# Side-chain swaps in a minibinder against a molybdopterin synthase sulfur carrier

The target was the sulfur carrier subunit of molybdopterin synthase from a Gammaproteobacteria bacterium, and the binder was a helical protein of 94 residues.

Target sequence: MIKARFFAQLAEDAGCDTLELEFKAGVTARKLLDELEPRIAAPGIDTLRHDVVLLSINQVMAEWDAELSDGDEVGFLPPFSGG

Starting binder: SELRRRREEAIALIQYILKLLRPLRELFKGSPDGRNADAWIEFFENLLRRVQGREEEEEEEEAALAKLAREAQKTAKHINDIYNEVERRRRRRQ

Modelled complex:
Amino acid sequence: MIKARFFAQLAEDAGCDTLELEFKAGVTARKLLDELEPRIAAPGIDTLRHDVVLLSINQVMAEWDAELSDGDEVGFLPPFSGG
Amino acid sequence: SELRRRREEAIALIQYILKLLRPLRELFKGSPDGRNADAWIEFFENLLRRVQGREEEEEEEEAALAKLAREAQKTAKHINDIYNEVERRRRRRQ
Repeated sequence: MIKARFFAQLAEDAGCDTLELEFKAGVTARKLLDELEPRIAAPGIDTLRHDVVLLSINQVMAEWDAELSDGDEVGFLPPFSGG
Repeated sequence: SELRRRREEAIALIQYILKLLRPLRELFKGSPDGRNADAWIEFFENLLRRVQGREEEEEEEEAALAKLAREAQKTAKHINDIYNEVERRRRRRQ
């Protein structure tokens, strides 16, 4: 399983603060967005796709194309709007 | 050693990120960006504790620390860009 975590405003936009997803070999955080889309509220997925979101894997900053391992926690910290 | 240097570099970058985030939190107090700044501060405070609390482990830690430092530099640049945008908007409102 992969655990997705959404922080602060992003949790509100997504409609949840955590979500569990099936692990598939070769999956990355970028690929997870396709699996998240039907599972979270539209404002949340829009932010994840179009704004500067800080991505973490197991509480360490990570790149969107890094491969995930079974049991990983993928965290998404919201962007700043500036206003 | 190179591992120690990499670790100290990562620590310094995380500390710099926190130094930038705390004033941003105050500027955004009472808004969604303030809650978002709190989440970022908590994330980096926890990361700092983990990096500071680790014993030095040789080769595998060096690559991980180098990657962390690169990501921290990108994050610091992003936060600086936010600062510049916030200052630009404040100047226009005044």

The site ran from the target's strand residues L54, S56 and L77 to a loop bearing Q59, V60, M61 and E63. It also took in the C-terminal tail, P78 to G83, which includes the aromatic F80. The starting binder laid helix 2 across the strands, loop and tail, with further contacts from helices 1 and 3.

All structures and binding effects described here were predicted by computation, and none was measured. Each mutant was made from the best design so far, called the parent, and compared with it.

1. In terms of predicted binding, E61V was a large step backward from the parent. Binder E61, on helix 3, had no steady contact with the target, yet the mutant could not be placed on the site with confidence. Contacts did not explain the loss, although valine's poor fit to helices may have unsettled the binder. The starting design remained the parent.

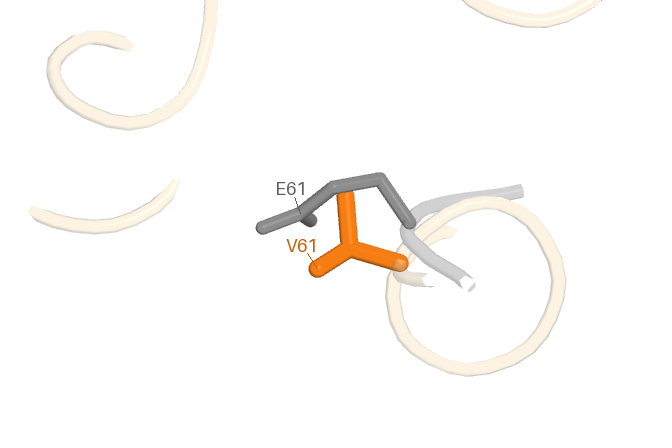
E61V laid onto the parent's pose, with the old side chain gray and the new one orange; target residues, blue in close-ups, are too distant to appear here. Dashes in these pictures mark polar contacts in a single prediction; the text follows the consensus of the predictions, so the two can differ.

2. Mutant W40Y showed a gain in predicted affinity. On helix 2, the tryptophan had packed against target L54, L77 and F80 and hydrogen-bonded to the backbone of P78. Tyrosine preserved all of this and added packing against P78, suggesting that a smaller aromatic ring, still able to donate a hydrogen bond, fitted the base of the tail better. This mutant became the parent.

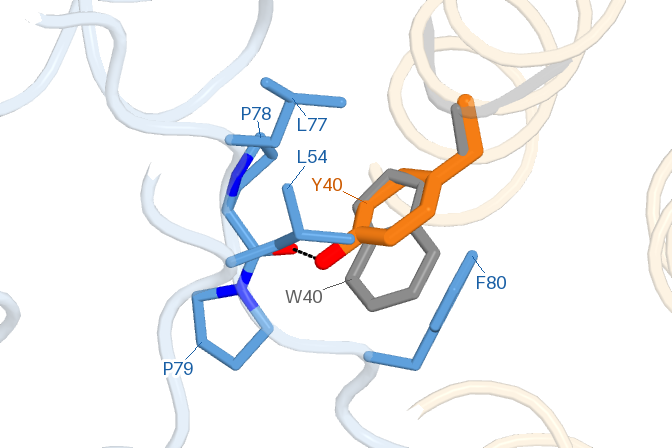
W40Y with target L54, L77, P78, P79 and F80.

3. With N36P and F43L together, predicted binding went down sharply. Binder N36 had hydrogen-bonded to the backbones of target Q9 and P79, while binder F43 covered target L54, S56, L77 and Q59 to M61. No reliable bound arrangement emerged for the mutant. Proline lacks asparagine's amide and may have distorted helix 2, and leucine offers less surface than phenylalanine, but the blame could not be divided. Both swaps were dropped.

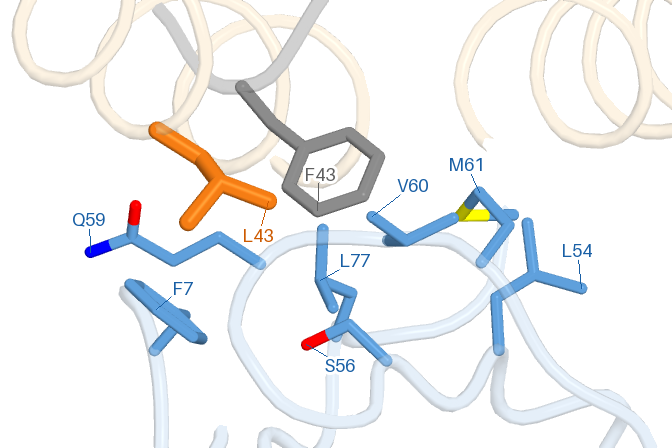
F43L with target F7, L54, S56, Q59, V60, M61 and L77.

4. Introduced into the parent, R50P was a severe setback for modelled binding. Binder R50 had rested against target Q59 and hydrogen-bonded to its backbone, whereas the mutant's position on the target was uncertain. Proline could not supply that bond and, lacking a backbone NH, probably disrupted helix 2 as well. The parent was retained.

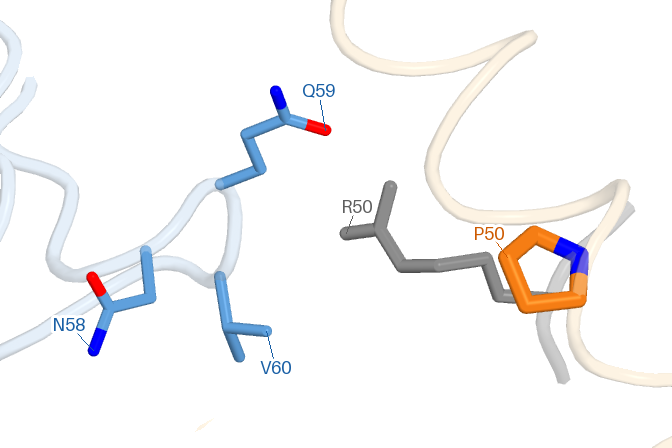
R50P with target N58, Q59 and V60.

5. L68R was predicted to render the binder far less potent at binding the target. The leucine, on helix 3, had lain against target M61, and with arginine no convincing complex formed in the model. The likely cost was that of forcing a charge into a nonpolar contact, and the swap was discarded.

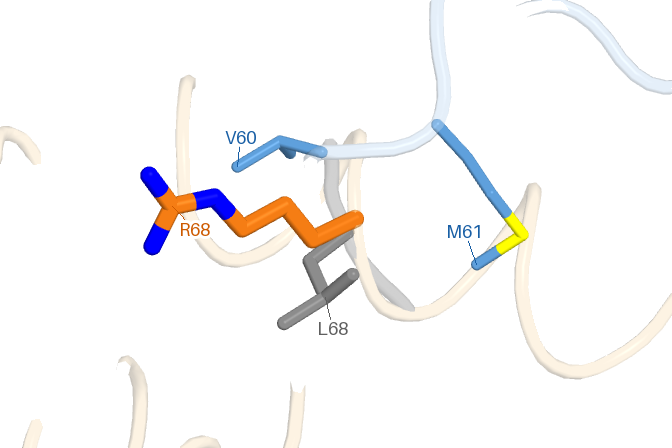
L68R with target V60 and M61.

6. For computed binding, H78I was neither a gain nor a loss relative to the parent. Histidine and isoleucine at this helix 3 position both touched target V52, so greater hydrophobicity alone seemed to add nothing. The parent kept its histidine.

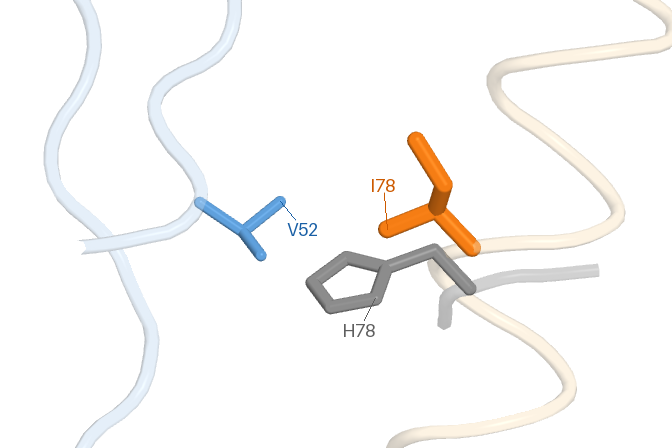
H78I with target V52.

7. Mutant F43M suffered a large loss in predicted affinity. The binder's phenylalanine had bridged the target's strands and its Q59 to M61 loop, and the methionine version found no dependable placement. Because this swap came alone, it suggested that a flexible nonpolar chain could not stand in for a broad, rigid ring here. F43 stayed.

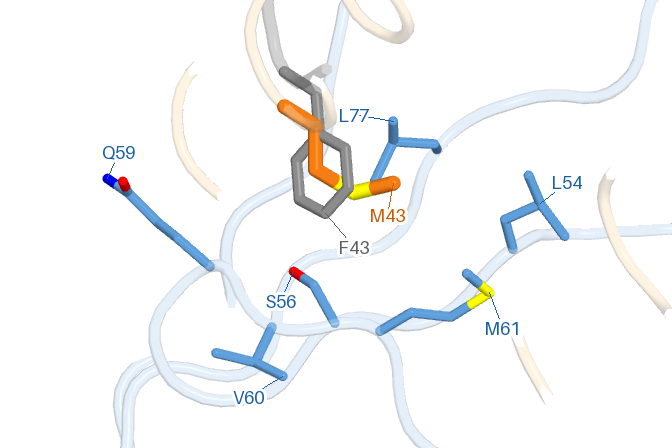
F43M with target L54, S56, Q59, V60, M61 and L77.

8. With F28W, predicted binding went up greatly. In the parent, F28 on helix 1 made no lasting contact with the target, but the larger tryptophan reached target F80. Binder I79 also came against F80, and binder E71 against target E63. The indole probably helped to enclose the tail's aromatic ring, and the swap was carried forward.

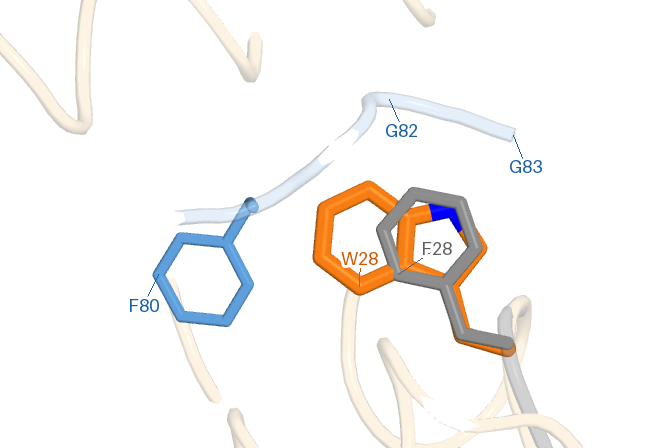
F28W with target F80, G82 and G83.

9. Introduced into this new parent, H78Y was an improvement for modelled binding. Tyrosine kept histidine's contact with target V52, packed against target F80 and hydrogen-bonded to the F80 backbone, although binder L68 lost touch with target V60. Isoleucine, in an earlier parent, had reached only V52, so the benefit plausibly came from tyrosine's length and hydroxyl group. This mutant became the parent.

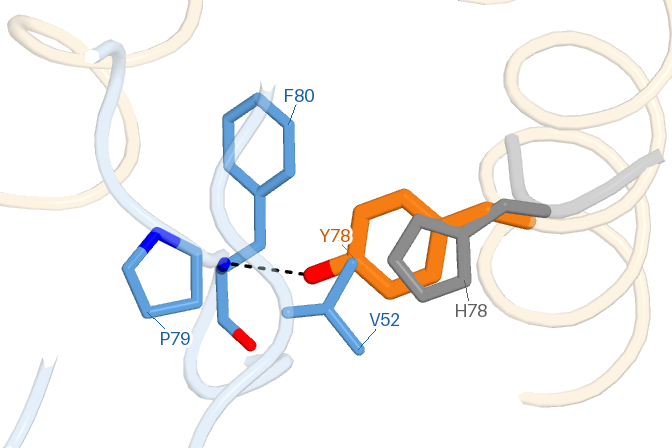
H78Y with target V52, P79 and F80.

10. R35A left the binder's predicted affinity about where it was. Binder R35 only grazed target A8, Q9 and E12, and alanine only grazed A8. The salt bridge to E12 seen in the starting design was absent in this parent, so there was apparently little to lose. The swap was not adopted.

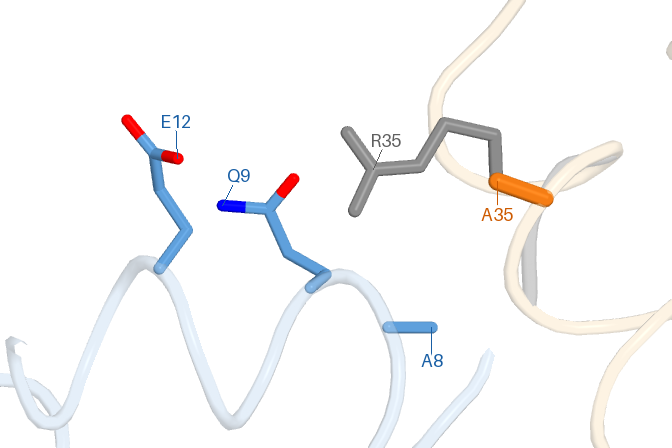
R35A with target A8, Q9 and E12.

11. In terms of expected binding, I79K was a long step backward. Binder I79 had formed part of the nonpolar wall around target F80, and the lysine mutant could not be confidently positioned. A charged amine was presumably ill suited to that enclosure, and the parent stood.

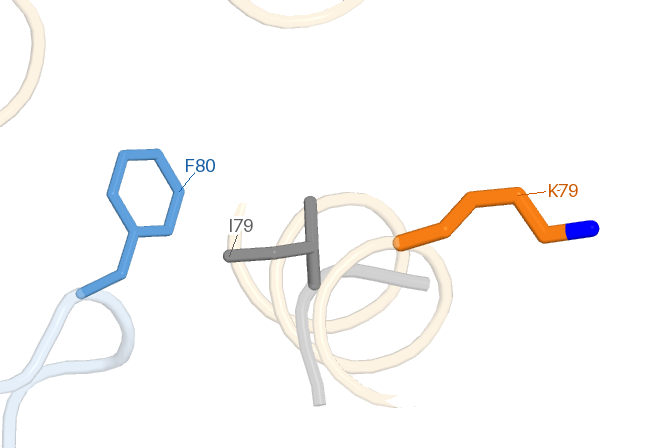
I79K with target F80.

12. Mutant D33H showed a loss in computed affinity. Binder D33 had packed against target F80 and S81, with hydrogen bonds to the S81 side chain and the backbone of S81, G82 and G83. Histidine merely leaned on G82. Binder W28 also lost target G82, and binder N36 lost target P79 and F80. The small carboxylate appeared to hold the tail in place for its neighbours, and D33 was kept.

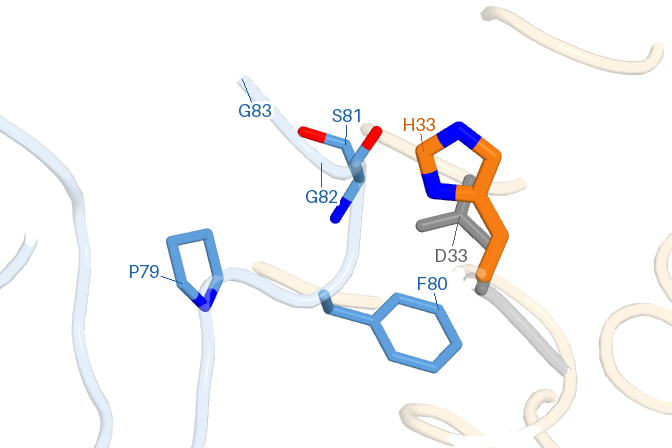
D33H with target P79, F80, S81, G82 and G83.

13. With F44Y, predicted binding went down. Either ring on helix 2 lay against target L54 and M61, but in the mutant binder E71 lost target A62 and E63, while binder L68 regained target V60. The added hydroxyl may have been awkward in this nonpolar patch and nudged helix 3. The swap was rejected.

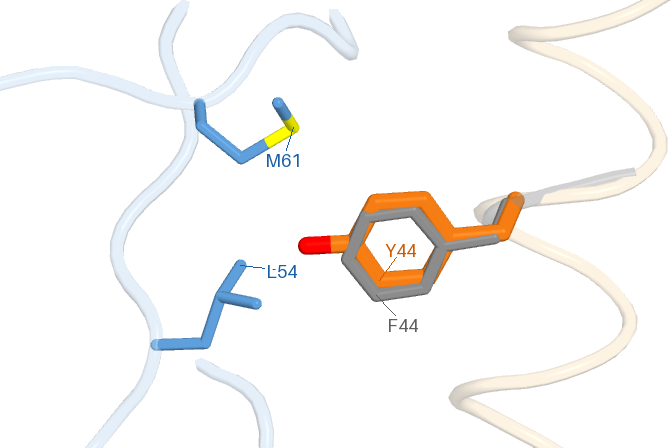
F44Y with target L54 and M61.

14. Introduced together, R50K and T75V were a neutral change for modelled binding. Lysine hydrogen-bonded to the side chain of target Q59, replacing arginine's packing and backbone bond. Valine touched target L54 where threonine had touched M61, and binder L47 and L68 both picked up target V60. Gains and losses may have cancelled, and neither swap was kept.

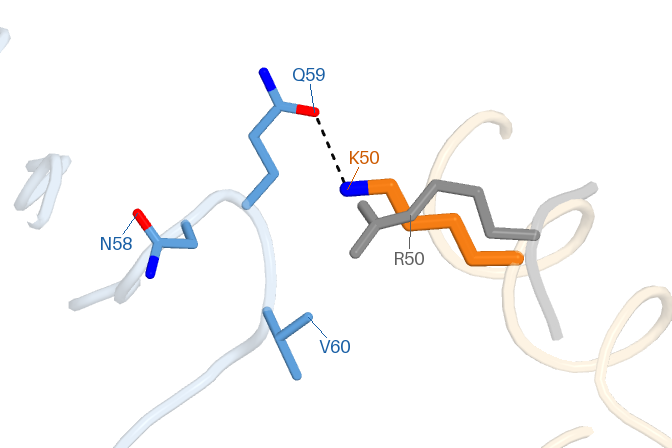
R50K with target N58, Q59 and V60.

15. E71L and A72L together were predicted to make the binder more potent. Binder E71 had packed against target M61, A62 and E63, with its negative charge close to that of E63. L71 kept the packing without the repulsion, and L72 offered target M61 a larger side chain than alanine had. Elsewhere, binder N46 gained a hydrogen bond to target Q59 and binder L47 met target V60, while binder R50 lost its bond to the Q59 backbone. Charge relief and fuller packing were both plausible causes, but neither swap was tested alone. Both passed into the parent.

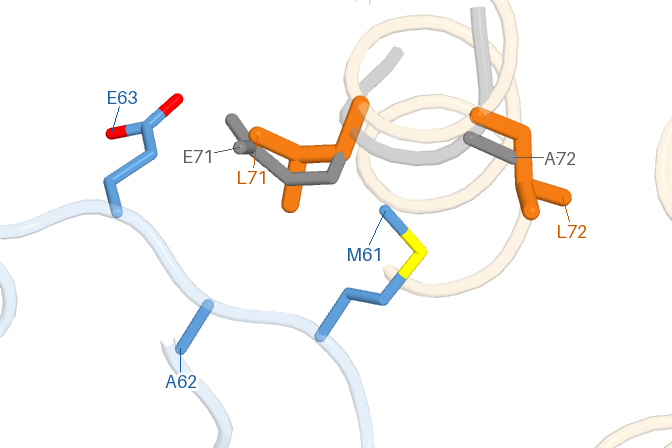
E71L and A72L with target M61, A62 and E63.

16. In terms of predicted binding, K67V was neither a gain nor a loss. The binder's lysine had only brushed target E63, whereas valine packed against it. A small nonpolar contact with a charged loop residue seemed to be worth little, and the parent was unchanged.

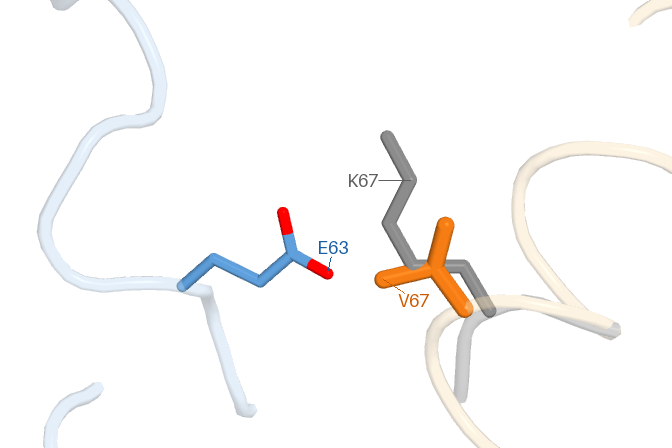
K67V with target E63.

17. Mutant R6Y showed essentially no change in computed affinity. Neither residue at this helix 1 position engaged the target steadily, and a new contact between binder K67 and target E63 brought no evident benefit. The swap was left out.

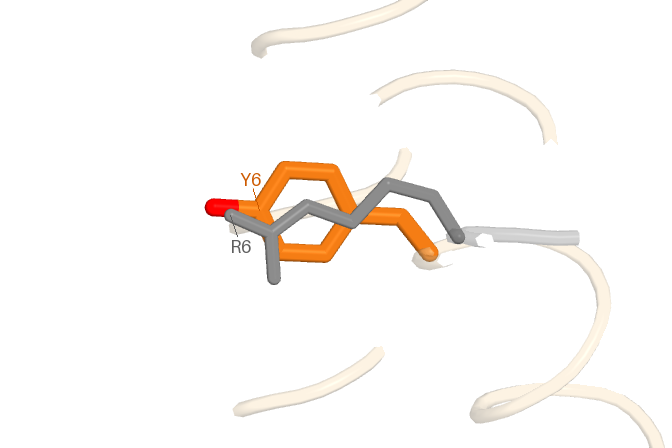
R6Y, with no target residue near enough to be drawn.

The best design overall was mutant 15, which carried F28W, W40Y, E71L, A72L and H78Y. It was predicted to bind far better than the starting design, and its interface was modelled with confidence.

Final binder: SELRRRREEAIALIQYILKLLRPLRELWKGSPDGRNADAYIEFFENLLRRVQGREEEEEEEEAALAKLARLLQKTAKYINDIYNEVERRRRRRQ

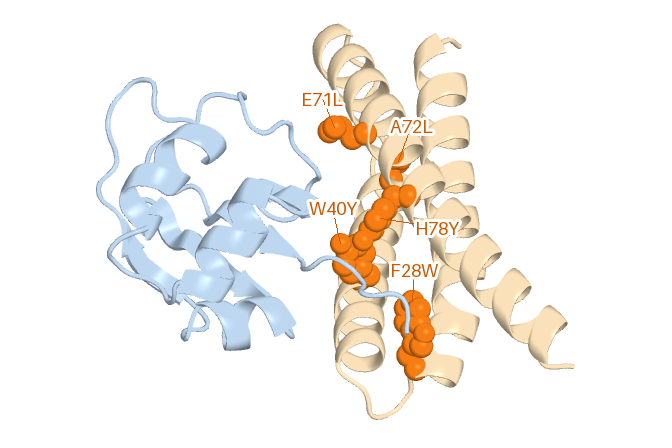
The final complex, with the target pale blue, the binder pale orange and the side chains that differ from the start shown as orange spheres.

Taken together, the predictions favored a binder that enclosed target F80 and hydrogen-bonded to the tail around it. Binder W28, Y40 and Y78 supplied aromatic walls alongside the nonpolar L21, A37, I79 and I82, and both tyrosines also bonded to the target backbone. Binder D33 and N36 added short polar side chains that gripped the same backbone, with aspartate preferred to histidine at position 33.

Over target L54 and M61, the predictions favored nonpolar cover from the binder: phenylalanine at 43 and 44, leucine at 68, and the leucine pair at 71 and 72, which also removed an acid from beside target E63. They disfavored positive charges at binder positions 68 and 79, methionine at 43 and an added hydroxyl at 44. Mutants with proline in helix 2 also fared badly, as did valine at binder position 61, away from the interface. Swaps at the binder's peripheral positions 6, 35 and 67 made little predicted difference.